# Fitting a nanobody to a strand edge and a helix

An exposed strand edge offers backbone hydrogen bonds, while a helix that mixes nonpolar and charged side chains calls for both packing and polar partners. This site, on an endonuclease domain-containing protein from Rhizobiaceae, poses both problems at once. Every structure and outcome here is predicted, and none rests on measurement.

Target sequence: MWDILRDFRPRGARFRRETPIGPYIADFAWLSAKIVVEVDGDSHETESGRKHDARRDAFLQSQGFTVLRFDNDQVLDGPDHVTVTIEGRIASHLRKETA

Starting nanobody sequence: QVQLVESGGGLVQAGGSLRLSCAASERITDGYVMGWFRQAPGKEREFVAAITWSSGRTDYADSVKGRFTISRDNNKNTISLQMNSLKPEDTAVYYCAAIDVAAGIVNVRDYSHWGQGTQVTVSS

Backbone model:
Amino acid sequence: MWDILRDFRPRGARFRRETPIGPYIADFAWLSAKIVVEVDGDSHETESGRKHDARRDAFLQSQGFTVLRFDNDQVLDGPDHVTVTIEGRIASHLRKETA
Amino acid sequence: QVQLVESGGGLVQAGGSLRLSCAASERITDGYVMGWFRQAPGKEREFVAAITWSSGRTDYADSVKGRFTISRDNNKNTISLQMNSLKPEDTAVYYCAAIDVAAGIVNVRDYSHWGQGTQVTVSS
Repeated sequence: MWDILRDFRPRGARFRRETPIGPYIADFAWLSAKIVVEVDGDSHETESGRKHDARRDAFLQSQGFTVLRFDNDQVLDGPDHVTVTIEGRIASHLRKETA
Repeated sequence: QVQLVESGGGLVQAGGSLRLSCAASERITDGYVMGWFRQAPGKEREFVAAITWSSGRTDYADSVKGRFTISRDNNKNTISLQMNSLKPEDTAVYYCAAIDVAAGIVNVRDYSHWGQGTQVTVSS
């Protein structure tokens, strides 16, 4: 994931790893755009993990963040599709800034 | 709600071409990624191609690279899939799908909008 996000720096994307947002730490965040990218492992597929994710998502949403969540397998097995999806979010944000 | 309607499926001989279209019921905003998926009998649904609505950046499954081309038409609110050099293994129901990646909390593996599907049959 970091390698994918890093390639967007020339386009003005400023993602940071392990970014604190309130009581939570986002895997990757571009704070000025309020964009979070998360890569979920197997622990998020449990009921306890899903309840924690729901509370974290509600908090991030309350602070105006958008969150793109990927499974670890999607990042490993389909990096091009992951890249197109992230590009879509970044391009949408950058277009609003120039309009 | 965005509703998606596919068209252009049919029967074609191997080596032939088809063009699929997908019309959206509402204006697609810049946060959308749209794409095509397919499902052959007895197989799991698989990714075929995607396009970003804002920039037109594309991605393809390895099995279709160089043969299939996804495109969008912002004025007609549609995406298309040009399928060339068709093979019998391309036989499947083709689904149009869309996800708004700028909408709050998005789990990317779960596209939020799906068409009914259109059958593509490639005879040898």

Numbering is sequential along each chain and follows no antibody scheme. Initially, the binder's CDR3 loop pairs with the target strand at Val67 and Arg69, CDR2 lies against the target helix around Val84 and Glu87, and CDR1 reaches target Arg95. Each variant is built on the best design so far and compared with it.

## The binding loops across the site

The first variant is T52V/S55P/R57S/D59N. Binder Thr52 rests on target Val84 and Gly88 and, like binder Ser55, hydrogen-bonds to target Glu87. Binder Arg57 lies against target Glu87 near Arg11, and binder Asp59 against target Asp80 and Val84, bonding to the His81 backbone.

Predicted binding is stronger, and all four substitutions are kept. Val52 retains target Gly88, Pro55 grazes Ala91 and Arg95, Ser57 hydrogen-bonds to Glu87, and Asn59 meets Asp80 and Val84. Removing two like-charge pairings plausibly helps, though no substitution can be credited alone.

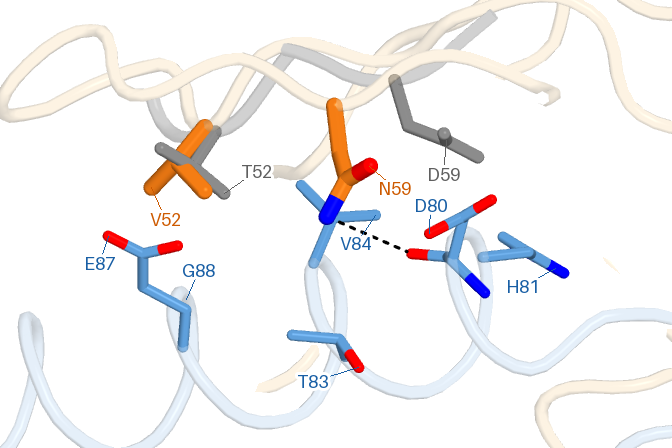
D59N and T52V near target Asp80, Val84, Glu87 and Gly88, with old side chains gray, new ones orange and target residues blue. Dashes in these pictures mark polar contacts in a single prediction; the discussion ignores those that don't recur across predictions.

In D30Y/G104L/I105M/R109H, the replaced Asp30 and Arg109 form salt bridges with target Arg95 and Asp71, respectively. Binder Gly104 bonds to the target Val67 backbone, and binder Ile105 touches target Asp57, Gln61 and Val67. The variant scores far below the best design so far and cannot be placed reliably on the target. Losing both charged partners may contribute.

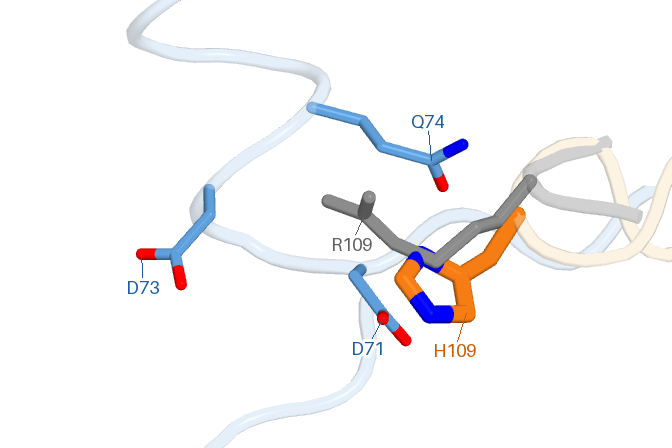
R109H beside target Asp71, Asp73 and Gln74.

D30E/G31R alters CDR1, where Asp30 pairs with target Arg95 and binder Gly31 only brushes it. Predicted affinity is lower. Glu30 keeps the packing and backbone hydrogen bond but loses the salt bridge, and Arg31 finds no lasting partner. The lost pairing, or an extra positive charge near Arg95, could be responsible.

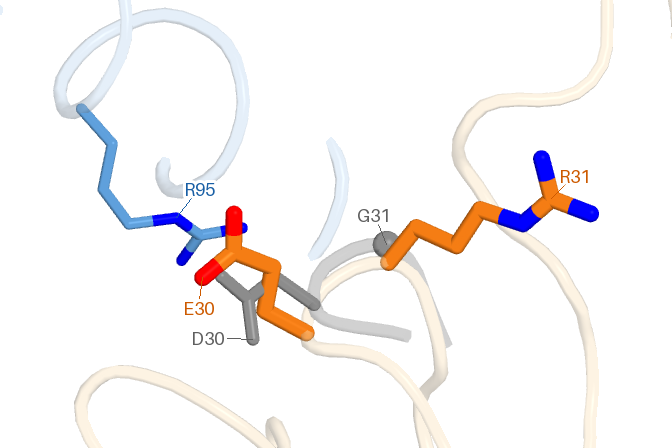
D30E and G31R beside target Arg95.

## The face of the helix

P55L/N59S replaces a proline that skims target Ala91 and Arg95 and an asparagine resting on target Asp80 and Val84. It comes out ahead in the prediction, and both substitutions carry forward. Leu55 settles against target Glu87 and Ala91, while Ser59 keeps the asparagine's partners. Leucine's longer nonpolar reach may suit the helix, although contacts also shift elsewhere.

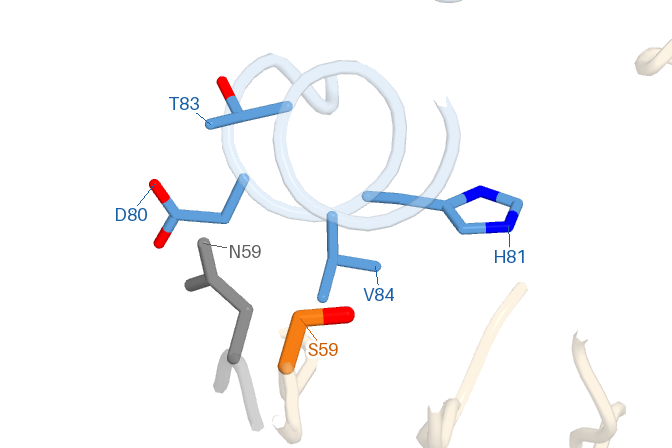
N59S near target Asp80, His81 and Val84.

Y111D removes a CDR3 ring that leans on target His81 and hydrogen-bonds to it. Predicted binding is stronger, so Asp111 stays. It makes no persistent target contact, but binder Phe37, Phe47 and Ala50 gain contacts with target His81, Asp80 and Val84, respectively, as some other CDR2 contacts disappear. The binder may be settling differently on the helix, but the contacts give no clear explanation.

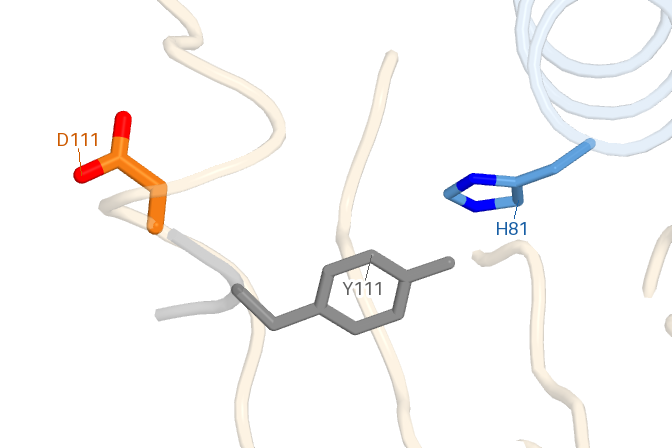
Y111D beside target His81.

## The strand edge and its surroundings

N107G/V108I changes binder Asn107, which scarcely meets target Arg69, and binder Val108, which nestles against target Leu68, Phe70 and Thr85 while bonding to the Arg69 backbone. Predicted affinity is far lower, and no dependable bound arrangement emerges. Isoleucine might crowd a snug site, or glycine might loosen the paired strand.

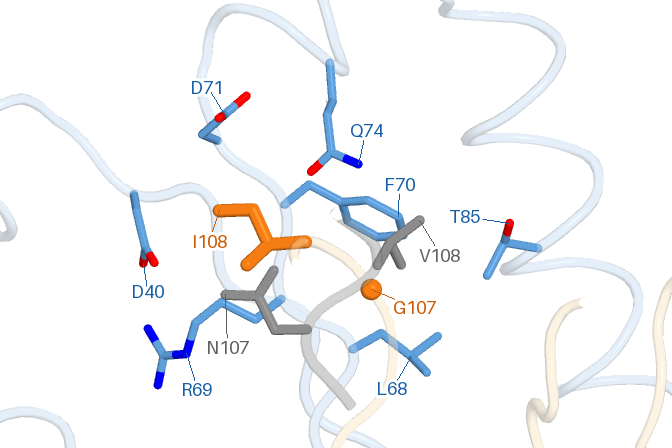
V108I and N107G near target Leu68, Arg69, Phe70 and Thr85.

S54Y/V106Y introduces two aromatic rings. Binder Ser54 touches target Arg95, and binder Val106 sits on target Leu68 with its backbone bonded to Val67 and Arg69. The variant falls far behind in the prediction, with its position on the target uncertain. A bulky ring in the middle of the strand pairing is one possible cause, but this pair alone cannot show it.

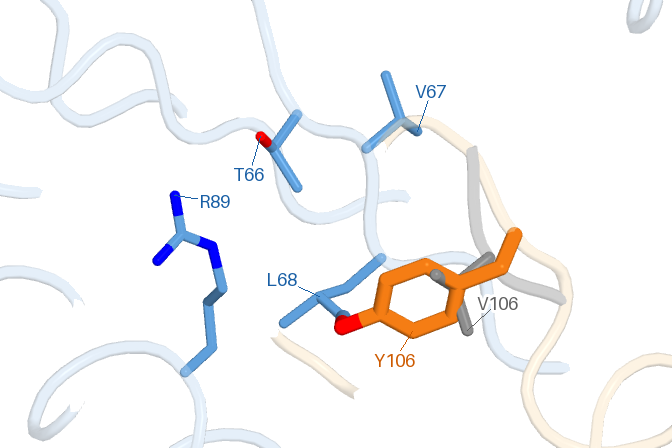
V106Y near target Thr66, Val67, Leu68 and Arg89.

R109W exchanges the arginine that lies along target Asp71 and Gln74 and forms a salt bridge with Asp71. Predicted binding is weaker. Trp109 instead contacts target His81 and Thr85, with a hydrogen bond to His81. These new contacts apparently fail to repay the loss of a well-placed charge pair.

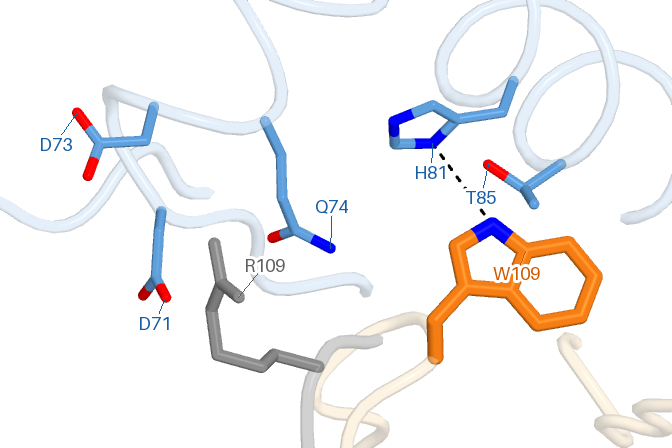
R109W among target Asp71, Gln74, His81 and Thr85.

V52L/V108S replaces two binder valines, Val52 against target Glu87 and Gly88, and Val108 against target Leu68, Phe70 and Thr85. It scores far below the best design so far and yields no trustworthy model of the complex. Serine would put a hydroxyl in a largely nonpolar site, and leucine may be too long for its place on the helix.

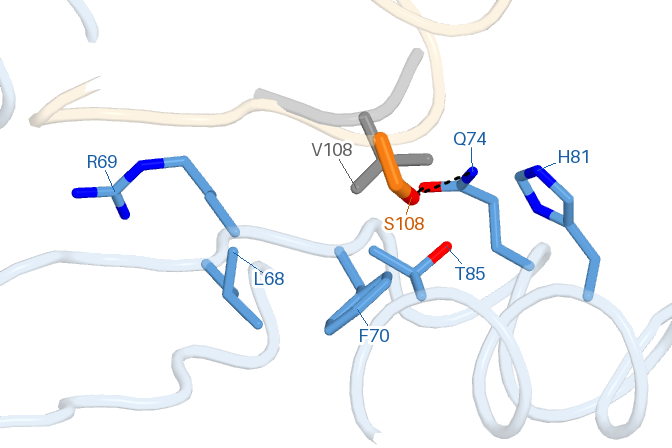
V108S near target Leu68, Phe70 and Thr85.

S57H/G104L enlarges binder Ser57, hydrogen-bonded to target Glu87, and binder Gly104, paired through its backbone with target Val67. Predicted affinity is lower. Both hydrogen bonds survive, and His57 adds packing against Glu87, so the contacts do not explain the loss. Glycine may allow a loop shape that is costly for other residues.

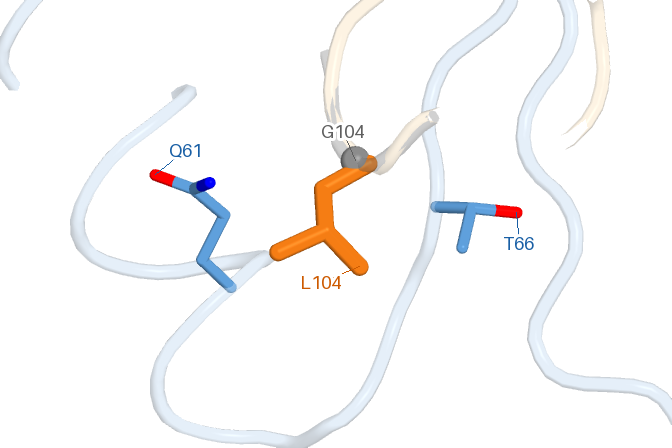
G104L near target Gln61 and Thr66.

## The rim of the interface

D30N/V33A/S54G/S59N spans CDR1 and CDR2. Binder Asp30 grazes target Arg95, and binder Val33 grazes target Val84, Thr85 and Gly88. The two serines, Ser54 and Ser59, rest on target Arg95 and Val84, respectively.

Predicted binding is much weaker. Asn30, Ala33 and Gly54 make only glancing contacts. Asn59 hydrogen-bonds to target Glu87, but binder Ser57 and Val52 lose their hold on that residue, and binder Phe47 leaves target His81. Trimming two side chains may unsettle the fit against the helix.

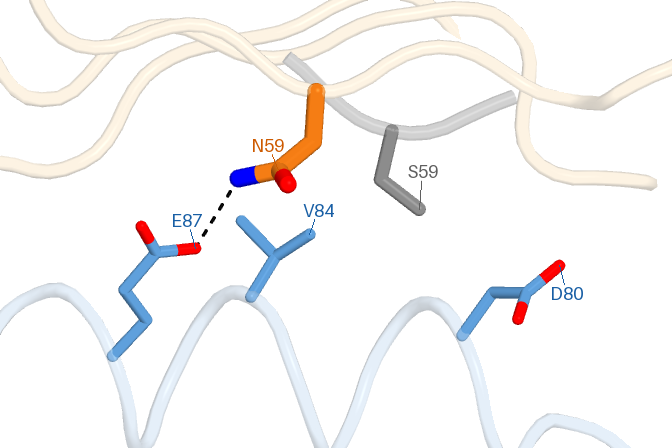
S59N near target Asp80, Val84 and Glu87.

S54L/N107Y replaces the serine on target Arg95 and the asparagine just within reach of target Arg69. Predicted affinity is about unchanged, and neither substitution is kept. Leu54 covers target Ala91 and Arg95, Tyr107 lies on target Arg69 and hydrogen-bonds to Asp57, and binder Asp110 gains a salt bridge with target Arg50. The cost of stripping water from polar groups may offset these additions.

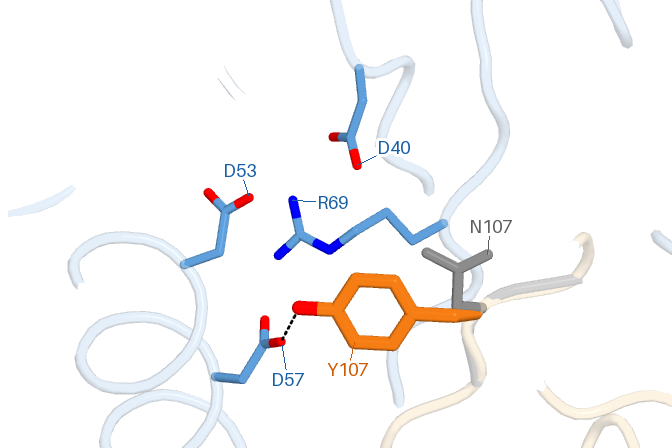
N107Y near target Asp53, Asp57 and Arg69.

S59N alone restores asparagine where serine touches target Val84. It scores about level with the best design so far, so Ser59 remains. Asn59 contacts target Asp80 and Val84 and bonds to the Asp80 backbone. Either neutral residue seems acceptable, which suggests that the earlier gain owed more to Leu55, and that S59N by itself does not explain the large loss in the combined CDR1 and CDR2 variant.

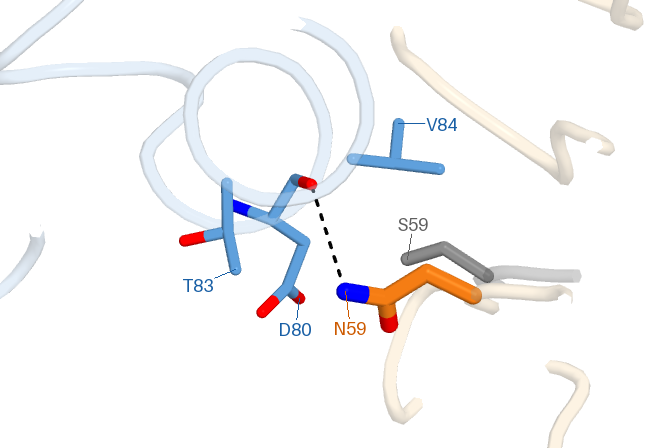
S59N beside target Asp80, Thr83 and Val84.

## Side chains along the strand and helix

G104K/I105L/N107Q/R109Y reworks CDR3. Its Gly104 pairs with target Val67, its Ile105 meets target Asp57, Gln61 and Val67, its Asn107 brushes target Arg69, and its Arg109 engages target Asp71 and Gln74.

The variant comes out far behind in the prediction. Lys104 keeps the backbone bond and Gln107 rests on Arg69, but Leu105 loses Gln61 and Tyr109 only skims Gln74. The missing salt bridge is a likely contributor, consistent with R109W.

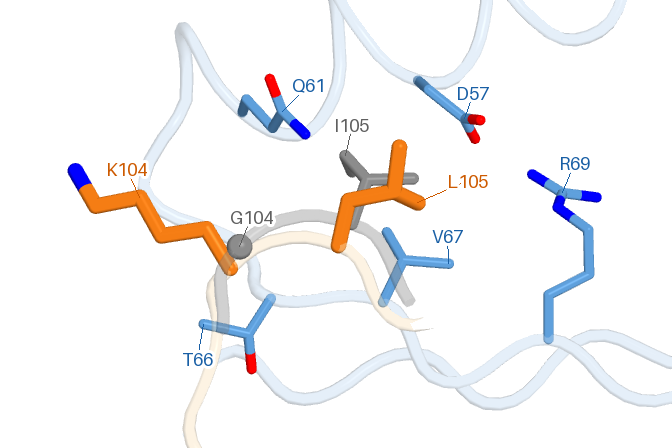
I105L and G104K near target Asp57, Gln61 and Val67.

S54Y puts a ring in place of the serine against target Arg95. Predicted binding is essentially the same, and serine stays. Tyr54 contacts target Ala91 and Arg95, as leucine does. This tolerance for bulk points to V106Y as the probable source of the large loss with S54Y/V106Y.

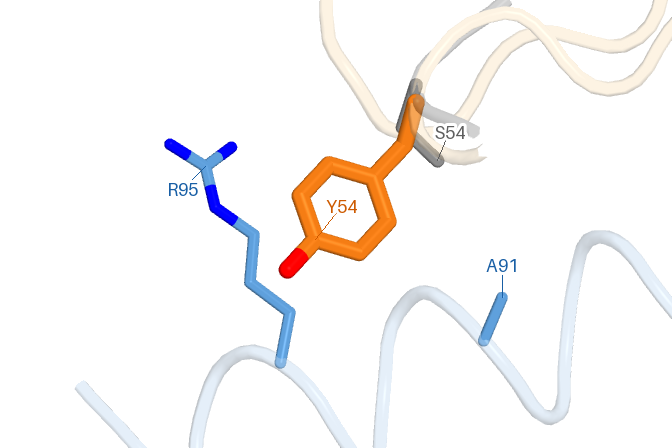
S54Y beside target Ala91 and Arg95.

V108A shortens the valine seated against target Leu68, Phe70 and Thr85. Predicted affinity is lower. Ala108 keeps the backbone bond to target Arg69 and the contact with Phe70, but no longer reaches Leu68 or Thr85. Valine's branches appear to fill space that alanine leaves empty.

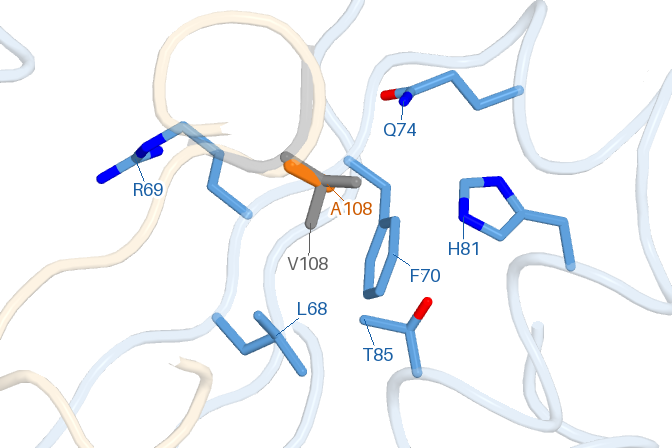
V108A near target Leu68, Arg69, Phe70 and Thr85.

## The whole interface

The best design overall carries T52V/S55L/R57S/D59S/Y111D. Its predicted binding is far stronger than that of the starting nanobody, and its interface is modelled with moderate confidence.

Final sequence: QVQLVESGGGLVQAGGSLRLSCAASERITDGYVMGWFRQAPGKEREFVAAIVWSLGSTSYADSVKGRFTISRDNNKNTISLQMNSLKPEDTAVYYCAAIDVAAGIVNVRDDSHWGQGTQVTVSS

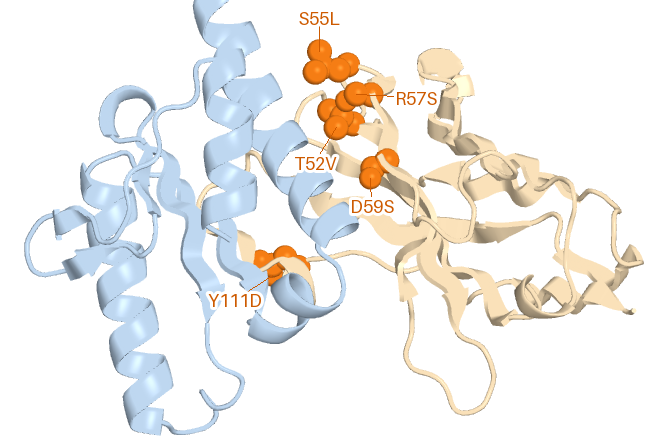
The whole final complex, with the target pale blue, the binder pale orange and side chains that differ from the start as orange spheres.

Along the strand, the predictions favor a CDR3 whose Gly104, Val106 and Val108 pair with the backbone of target Val67 and Arg69. Compact, branched side chains suit this stretch: binder Ile105 reaches target Gln61, and the two valines together cover target Leu68, Phe70 and Thr85. Binder Val101 adds packing, and binder Arg109 supplies a positive partner for target Asp71.

Along the helix, they favor an uncharged CDR2 face, with nonpolar Val52 and Leu55, a small hydrogen-bond donor at 57 for target Glu87, and serine or asparagine at 59. Framework Phe37 and Phe47 cover target His81, and aspartate is preferred to tyrosine at binder position 111. Binder position 54 accepts larger residues without a clear gain.

The predictions argue against shrinking Val108 or giving up Arg109. Less directly, they disfavor bulk at binder positions 104 and 106 and like charges at 57 and 59. Extra contacts at the rim do not by themselves raise predicted affinity.